Reshaping a minibinder for a PadR protein

A tyrosine sits on one helix of the target site, with two helix tips and an arginine-bearing loop nearby. The target is a PadR N-terminal domain-containing transcription regulator from Bacillota, and the binder is a helical protein of 93 residues. All structures and binding outcomes here are computed, and none has been measured.

Target sequence: MPREQFQNLTEPMYYILISLIEERCGVDIMASVEEISKGRVKVGPGTLYALLGRFEKEGIIRETEVVGRKRSYIITNKGLEILKDEYNRLILLVEDGKSFLGGYNNGIGK

Starting binder: SNMTPEEIIEAVLERLREELPGVDVEKYRESLFELYVMFELDPEEAEELYKKHFGGDISKEAAEEYQERFENDDEEFENFLFEKMSEYIRANQ

Modelled complex:
């Protein structure tokens, strides 16, 4: 059995890490998550800062700049690997589901 | 050198627990983070957020002044957050 690793990303975690492919501060991360998800995912500041702290502790993101109270972050190489692995896992889930659910595709591949 | 956002919030919550016994301060954690985030916004957005979540007014000029004062002083920032959160909690009990 391999050693335990970071578990699958929740939707908030996934979108937060996507938003941090570019350097962003906390309020910009929240705005980016909502924009990228087209309003489906909204992250409050408490949840955001708890996840940022956890990601930083695990080396998934790093702090880049602090100006006053504004802290900026960016994804690390470790975080990018985790994000890419999750992206590929989701592709496999979609591919596996096609044989059962292919008629419900809402415009992907139109 | 400065405390992280989460460290500042925990320090304020701990002080709230000590000063307001019998209050479930944990239910105000998100509100406290919302107050914290004002200092990442421009003053106009900060004023709207404050009014929406705390029911009071804070002028843009005051928000700018507080941002300047708190930039390098975690203790003064903690005191500000504690005082405003205490006011909010008392108004909502």
């Amino acid at each position: 059995m391999p050693r335990e690793q970071f578990q699958n990303l929740t939707e908030p975690m996934y979108y937060i890490l996507i938003s941090l492919i570019e350097e962003r501060c906390g309020v910009d991360i929240m705005a980016s998550v909502e924009e990228i998800s087209k309003g489906r995912v909204k992250v409050g500041p408490g949840t955001l800062y708890a996840l940022l702290g956890r990601f930083e502790k695990e080396g998934i993101i790093r702090e880049t700049e602090v100006v006053g109270r504004k802290r900026s972050y960016i994804i690390t190489n470790k975080g990018l690997e985790i994000l890419k692995d999750e992206y590929n896992r989701l592709i496999l889930l979609v591919e596996d589901g096609k044989s059962f659910l292919g008629g419900y595709n809402n415009g992907i591949g139109k | 050198s400065n405390m992280t956002p989460e460290e500042i919030i925990e320090a304020v919550l701990e002080r709230l627990r000590e000063e307001l016994p019998g209050v479930d301060v944990e239910k105000y954690r998100e509100s406290l983070f919302e107050l914290y985030v004002m200092f990442e916004l421009d003053p106009e957005e900060a004023e709207e957020l404050y009014k929406k979540h705390f029911g009071g007014d804070i002028s843009k000029e005051a928000a700018e002044e507080y941002q300047e004062r708190f930039e390098n002083d975690d203790e003064e920032f903690e005191n500000f957050l504690f005082e405003k959160m205490s006011e909010y909690i008392r108004a909502n009990q």

Each round alters the binder and is compared with the current lead, the best design so far.

The first round is E34V/V37M, in the binder's second helix. Glu34 rests on the target's Pro45, while Val37 only grazes its Val27 and Met30. Does this undermine what the starting design does well? No, it is predicted to build on it, and becomes the current lead. Val34 skims the proline, but Met37 settles against the target's Val27, Met30, Pro45 and Tyr49. The longer, flexible side chain probably fills this hydrophobic patch, though neither change is tested alone.

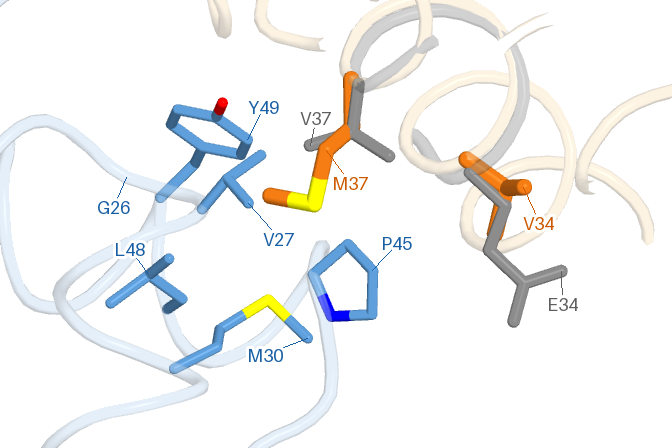
V37M and E34V beside the target's Val27, Met30, Pro45 and Tyr49, with old side chains gray, new ones orange and target residues blue. These views use one predicted model apiece and draw its polar contacts as dashes; a bond that most other predictions lack is treated as absent in the text.

M37S/F77L replaces that methionine and the fifth helix's Phe77, which lies against the target's Arg69. If we swap in this variant, does the binder hold on any differently? Yes, it is predicted to lose hold. Leu77 still meets the arginine, but Ser37 hardly reaches the patch, so lost hydrophobic packing is the likelier cause.

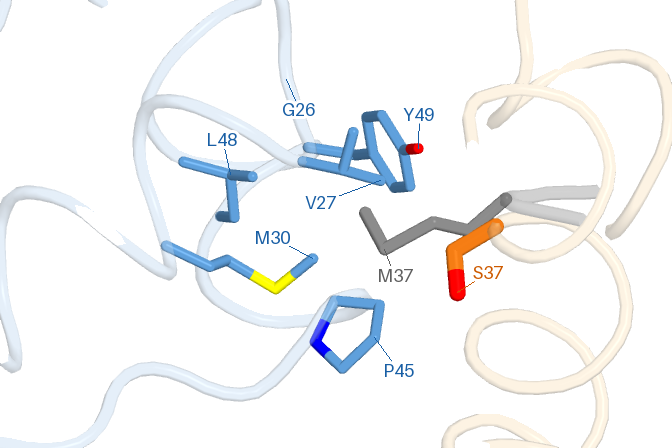
M37S near the target's Val27, Met30, Pro45 and Tyr49.

In T4Y/E30T, the binder's loop residue Thr4 starts out brushing the target's Arg71, and its second-helix Glu30 hydrogen-bonds to the backbone of the target's Gly46. Does the variant bind more or less avidly? Less avidly, the prediction suggests. Tyr4 gains contact with the target's Glu56, Lys57 and Arg71, but Thr30 merely leans on Pro45. Gly46 lies at the start of a helix, where free backbone NH groups welcome a carboxylate, and threonine may be a poor substitute.

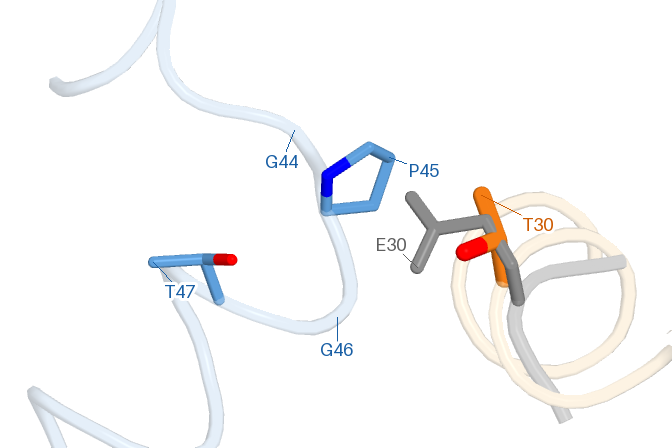
E30T near the target's Gly44, Pro45, Gly46 and Thr47.

Y36I/E40W alters the second helix. Tyr36 touches the target's Tyr49 and hydrogen-bonds to its Arg69 backbone. Glu40 hydrogen-bonds to the target's Tyr49 and the backbone of Gly26 and Val27, and lies against Lys70. Is affinity expected to increase? No, a large decrease is expected, and no reliable bound arrangement emerges. Glu40 appears to cap another helix start, which tryptophan cannot do, although losing Tyr36 may also matter.

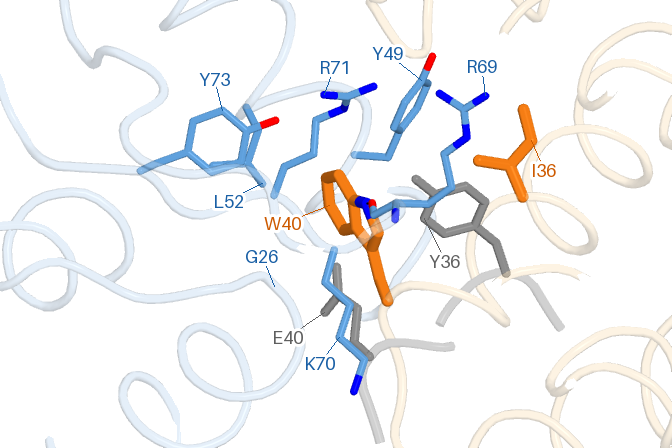
E40W and Y36I near the target's Gly26, Tyr49, Arg69 and Lys70.

E40F/E71Y replaces the same capping glutamate and the fourth helix's Glu71, which rests on the target's Gly68. Before this goes on an order sheet, does it hurt binding? Yes, predicted binding suffers badly, and the binder's placement is uncertain. Phenylalanine offers no oxygen for Glu40's hydrogen bonds, a plausible cause that cannot be separated from the effect of Tyr71.

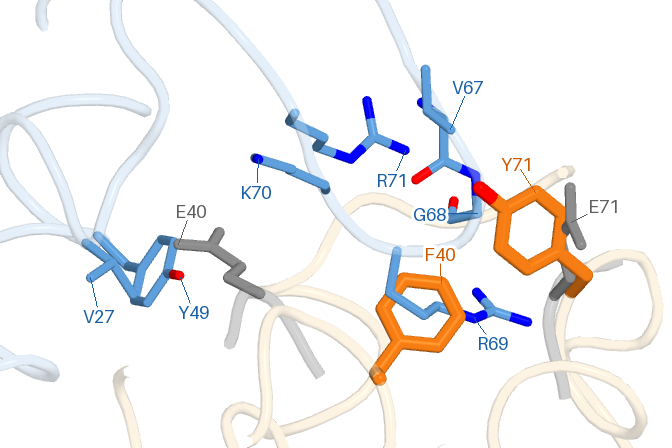
E40F and E71Y, laid onto the earlier design's pose, near the target's Val27, Tyr49, Gly68 and Arg69.

E68K/E71A also removes the binder's Glu71 from the target's Gly68, and replaces nearby Glu68, which has no lasting target contact. Does it undermine the current lead? No, it improves predicted binding, and both changes are carried forward. Lys68 also stays clear of the target, and Ala71 just grazes its Gly68 and Arg69. The contacts do not explain the gain.

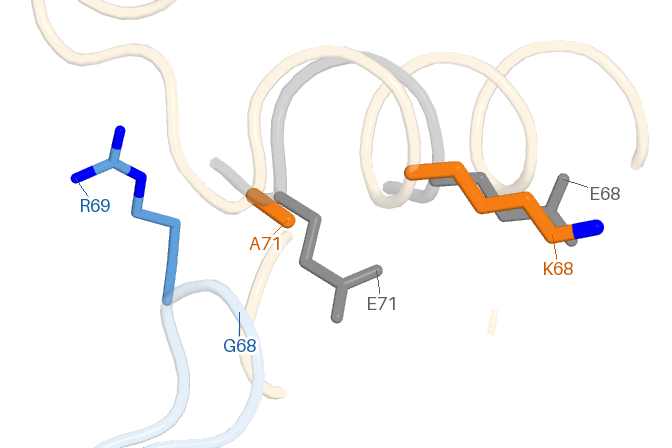
E71A and E68K with the target's Gly68 and Arg69.

E40P/D73N replaces the binder's Glu40, bonded at the target's Gly26, Val27 and Tyr49, and loop residue Asp73, which makes a backbone hydrogen bond with the target's Arg69. Does the swap alter the binder's hold? Yes, the modelled hold is far weaker. Pro40 retains only contact with the target's Lys70, Asn73 scarcely meets Arg69, and the binder's Tyr36 loses its bond to that arginine. Proline cannot cap the target helix and may distort its own.

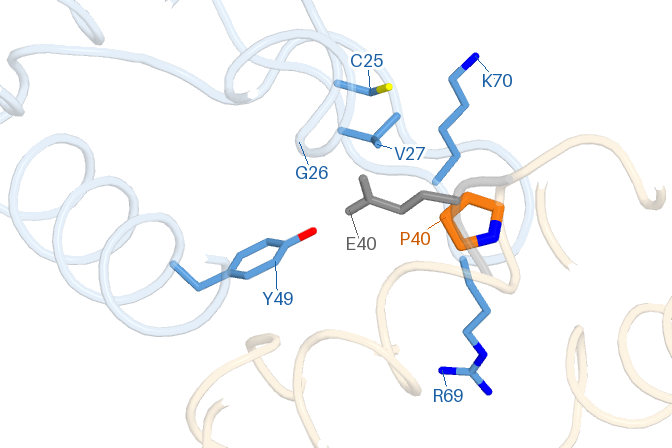
E40P near the target's Gly26, Val27, Tyr49 and Lys70.

In M3L/F33G, the binder's loop residue Met3 starts with a backbone hydrogen bond to the target's Arg71, and second-helix Phe33 covers the target's Pro45, Gly46 and Tyr49. Is binding then more or less avid? Much more avid, by prediction, making this the current lead. Leu3 keeps the backbone bond, and Gly33 makes little contact. The binder's Glu6 leaves the target's Ala50 for Gly53 and a salt bridge with Lys57, and its Ile9 reaches Tyr49, although Tyr36 loses its bond to the target's Arg69. Removing the ring may let the first helix settle closer, but Leu3 could contribute too.

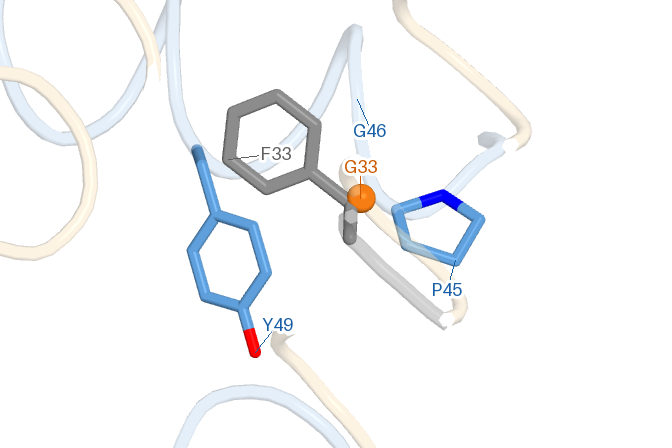
F33G near the target's Pro45, Gly46 and Tyr49.

T4Y/F77Y replaces the binder's Thr4, now skimming the target's Glu56 and Arg71, and Phe77, still against the target's Arg69. Should affinity rise? No, it is expected to fall sharply. The new tyrosines rest on those same partners, but the binder's Glu6 loses the target's Tyr49 and Lys57, and its Tyr36 leaves Arg69. The added bulk may shift the binder out of position.

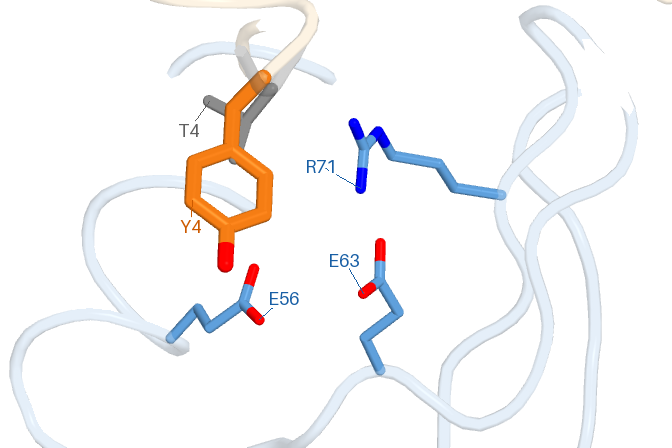
T4Y near the target's Glu56, Glu63 and Arg71.

E30K/E40L replaces two binder glutamates. Glu30 now lies against the target's Gly44 and Gly46, hydrogen-bonding to the Gly46 backbone and to both backbone and side chain of Thr47. Glu40 still bonds to the target's Gly26, Val27 and Tyr49. Would ordering this variant cost binding? Yes, the predicted cost is large, with no dependable pose. Neither lysine nor leucine can accept those hydrogen bonds, so both helix tips presumably go uncapped.

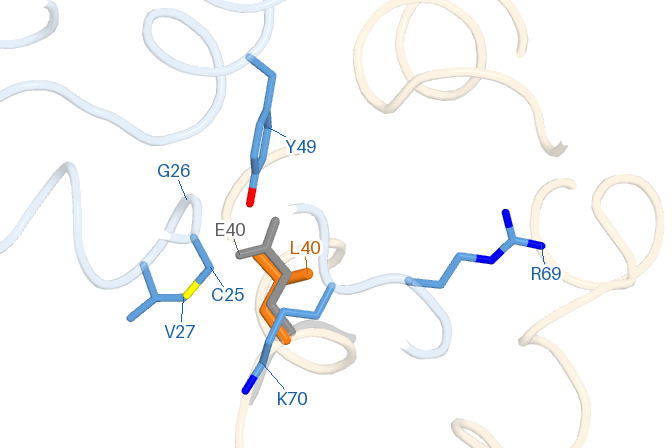
E40L near the target's Gly26, Val27, Tyr49 and Lys70.

T4V/E40V puts valine in place of both Thr4, lightly touching the target's Glu56 and Arg71, and the capping Glu40. Does it undermine the current lead? Yes, severely, in the prediction. Val4 meets the target's Arg71, and Val40 its Arg69 and Lys70. Nonpolar contact apparently cannot make up for the glutamate's hydrogen bonds.

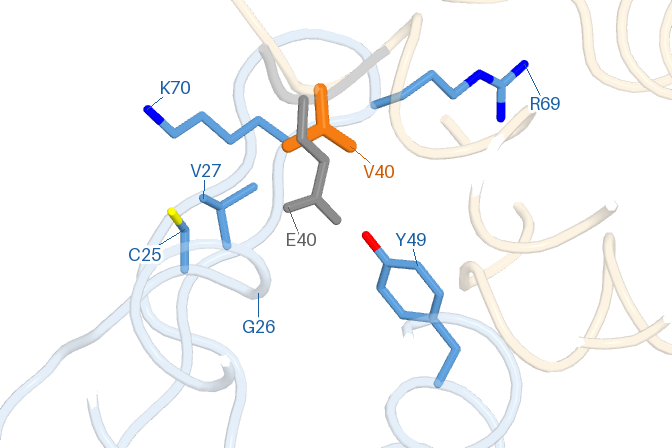
E40V near the target's Gly26, Val27, Arg69 and Lys70.

F70Q/A71D alters the binder's fourth helix, where Phe70 makes a backbone hydrogen bond with the target's Arg69 and Ala71 brushes the same loop. Does this variant hold on any differently? Not really; predicted binding is about the same, and the current lead stays. Neither new residue keeps steady contact, but the binder's Asn72 gains a backbone bond with Arg69 and its Met37 reaches the target's Gly26. These gains may offset the losses, which include Tyr36's contact with the arginine and, surprisingly, Glu40's bonds to the target backbone.

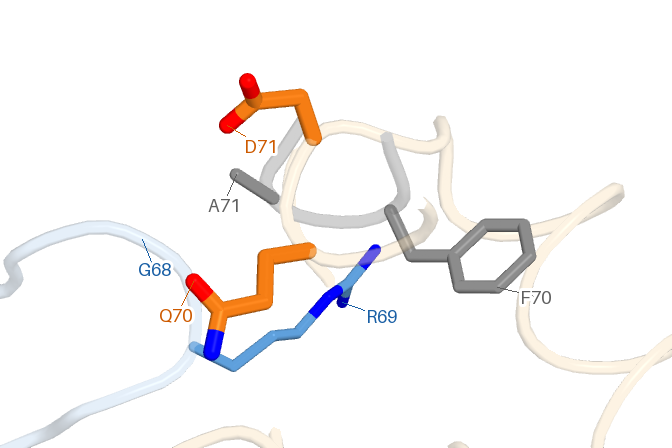
F70Q and A71D with the target's Gly68 and Arg69.

E6M/E30K replaces the first helix's Glu6, which touches the target's Tyr49 and Gly53 and pairs with Lys57, along with Glu30, bonded to the target's Gly46 and Thr47. Is binding more or less avid? Far less avid, as modelled. Met6 touches the target's Ala50 and Gly53 without a salt bridge, Lys30 hardly reaches Gly46, and the binder's Glu40 loses its bond to Val27. Either missing carboxylate could be responsible.

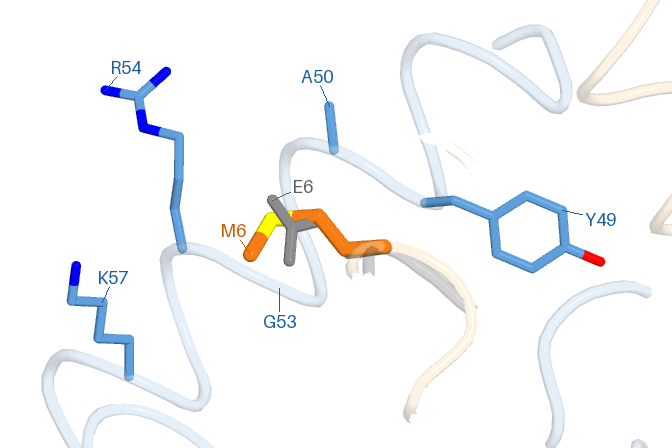
E6M near the target's Tyr49, Ala50, Gly53 and Lys57.

E30L/E40K replaces the binder glutamates bonded at the target's Gly46 and Gly26 helix tips. Is higher affinity expected? No, a steep drop is expected, and the binder finds no convincing placement. Leucine cannot cap a helix, and lysine probably brings the wrong charge to a helix start, which is already partly positive.

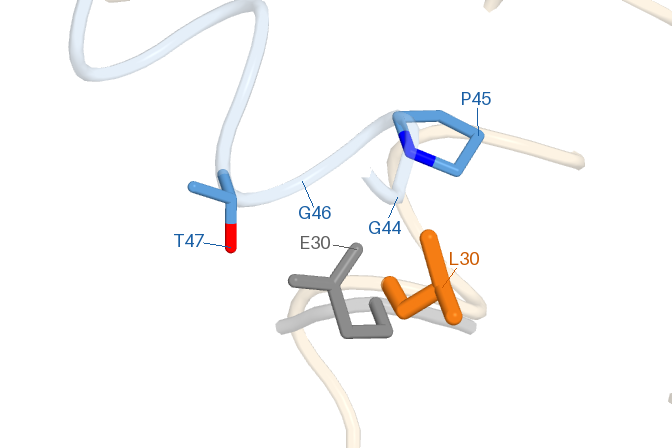
E30L, laid onto the earlier design's pose, near the target's Gly44, Pro45, Gly46 and Thr47.

E40M/F77D replaces the binder's capping Glu40 and the Phe77 ring beside the target's Arg69. Before we order it, does it hurt binding? Yes, predicted binding suffers greatly. Met40 touches the target's Arg69 and Lys70 without hydrogen bonds. Asp77 forms a salt bridge with that arginine, but the binder's Asp74 loses its own. One salt bridge seems merely traded for another, while the cap is lost.

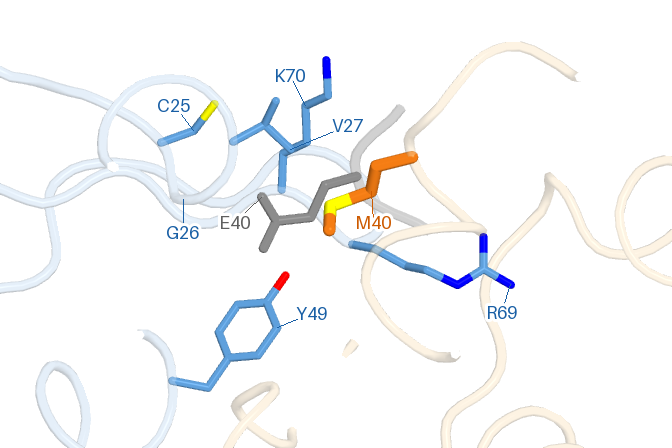
E40M near the target's Gly26, Val27, Arg69 and Lys70.

G33N/F70D replaces the binder's Gly33, barely meeting the target's Pro45, Gly46 and Tyr49, and Phe70, with its backbone bond to the target's Arg69. Does this undermine the current lead? Yes, the predicted loss is large. Asp70 has no stable contact. Asn33 presses on Pro45 and Gly46, while the binder's Glu6 loses the target's Tyr49, Gly53 and Lys57. As with phenylalanine, a side chain at position 33 may hold the first helix away, though Asp70 could share the blame.

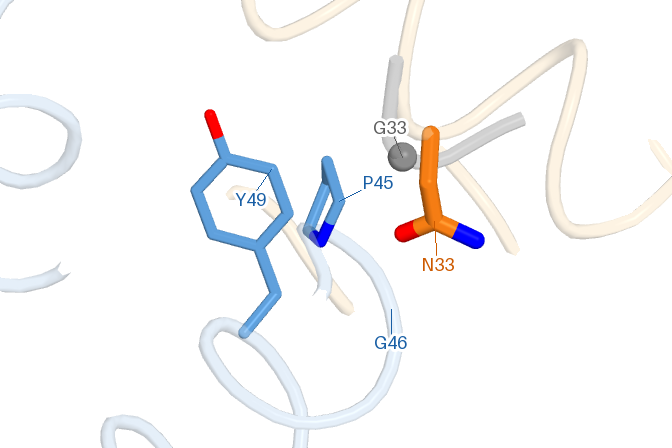
G33N near the target's Pro45, Gly46 and Tyr49.

E6K/F77Y replaces the binder's Glu6, paired with the target's Lys57, and Phe77, resting on its Arg69. Does swapping these in alter the hold? Yes, the modelled hold weakens. Lys6 touches the target's Ala50 and Gly53, and Tyr77 stays on Arg69, which the binder's Tyr36 leaves. Losing the salt bridge is a likely contributor, as with methionine at position 6, but Tyr77 may also play a part.

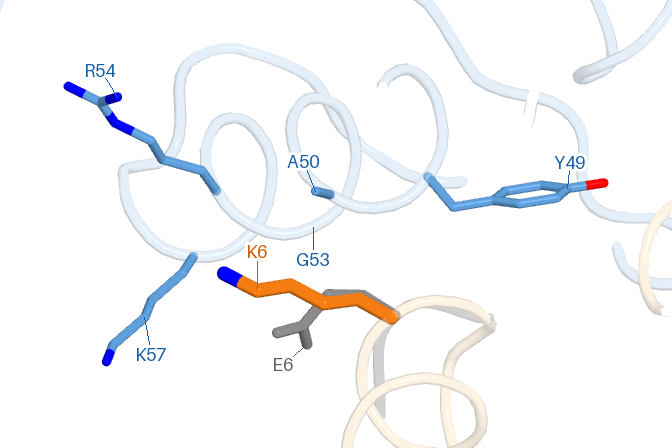
E6K near the target's Tyr49, Ala50, Gly53 and Lys57.

The best design overall carries M3L/F33G/E34V/V37M/E68K/E71A. It is predicted to bind far better than the start, with a confidently modelled interface.

Final binder: SNLTPEEIIEAVLERLREELPGVDVEKYRESLGVLYMMFELDPEEAEELYKKHFGGDISKEAAEEYQKRFANDDEEFENFLFEKMSEYIRANQ

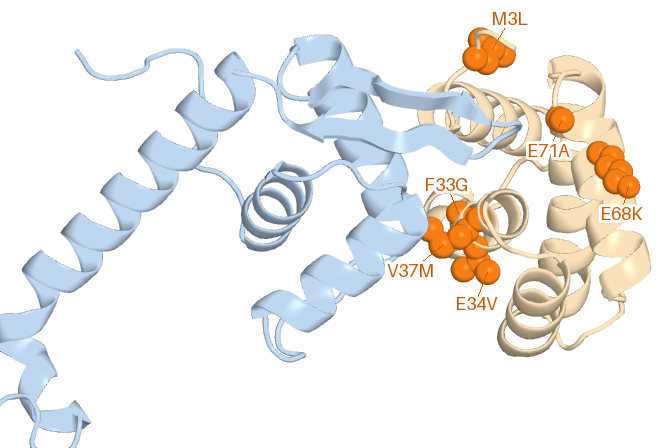
The final complex, with the target pale blue, the binder pale orange and side chains that differ from the start as orange spheres.

The predictions favor glutamates at binder positions 30 and 40, capping the target's helix tips at Gly46 and Thr47 and at Gly26 and Val27. Between them, they favor a long hydrophobic residue such as Met37 on the target's Val27, Met30, Pro45 and Tyr49, and no side chain at position 33. The binder's Glu6 supplies a negative partner for the target's Lys57, its Pro5, Ile9 and Tyr36 surround the target's Tyr49, and its Asp74 and Phe77 give the target's Arg69 a charge and a ring.

The predictions disfavor nonpolar or positive replacements for the three glutamates, serine at position 37 and tyrosine at position 4 or 77. Because changes always come in pairs, these preferences are inferences. The best supported is to keep Glu40, since every variant lacking it is predicted to bind far worse.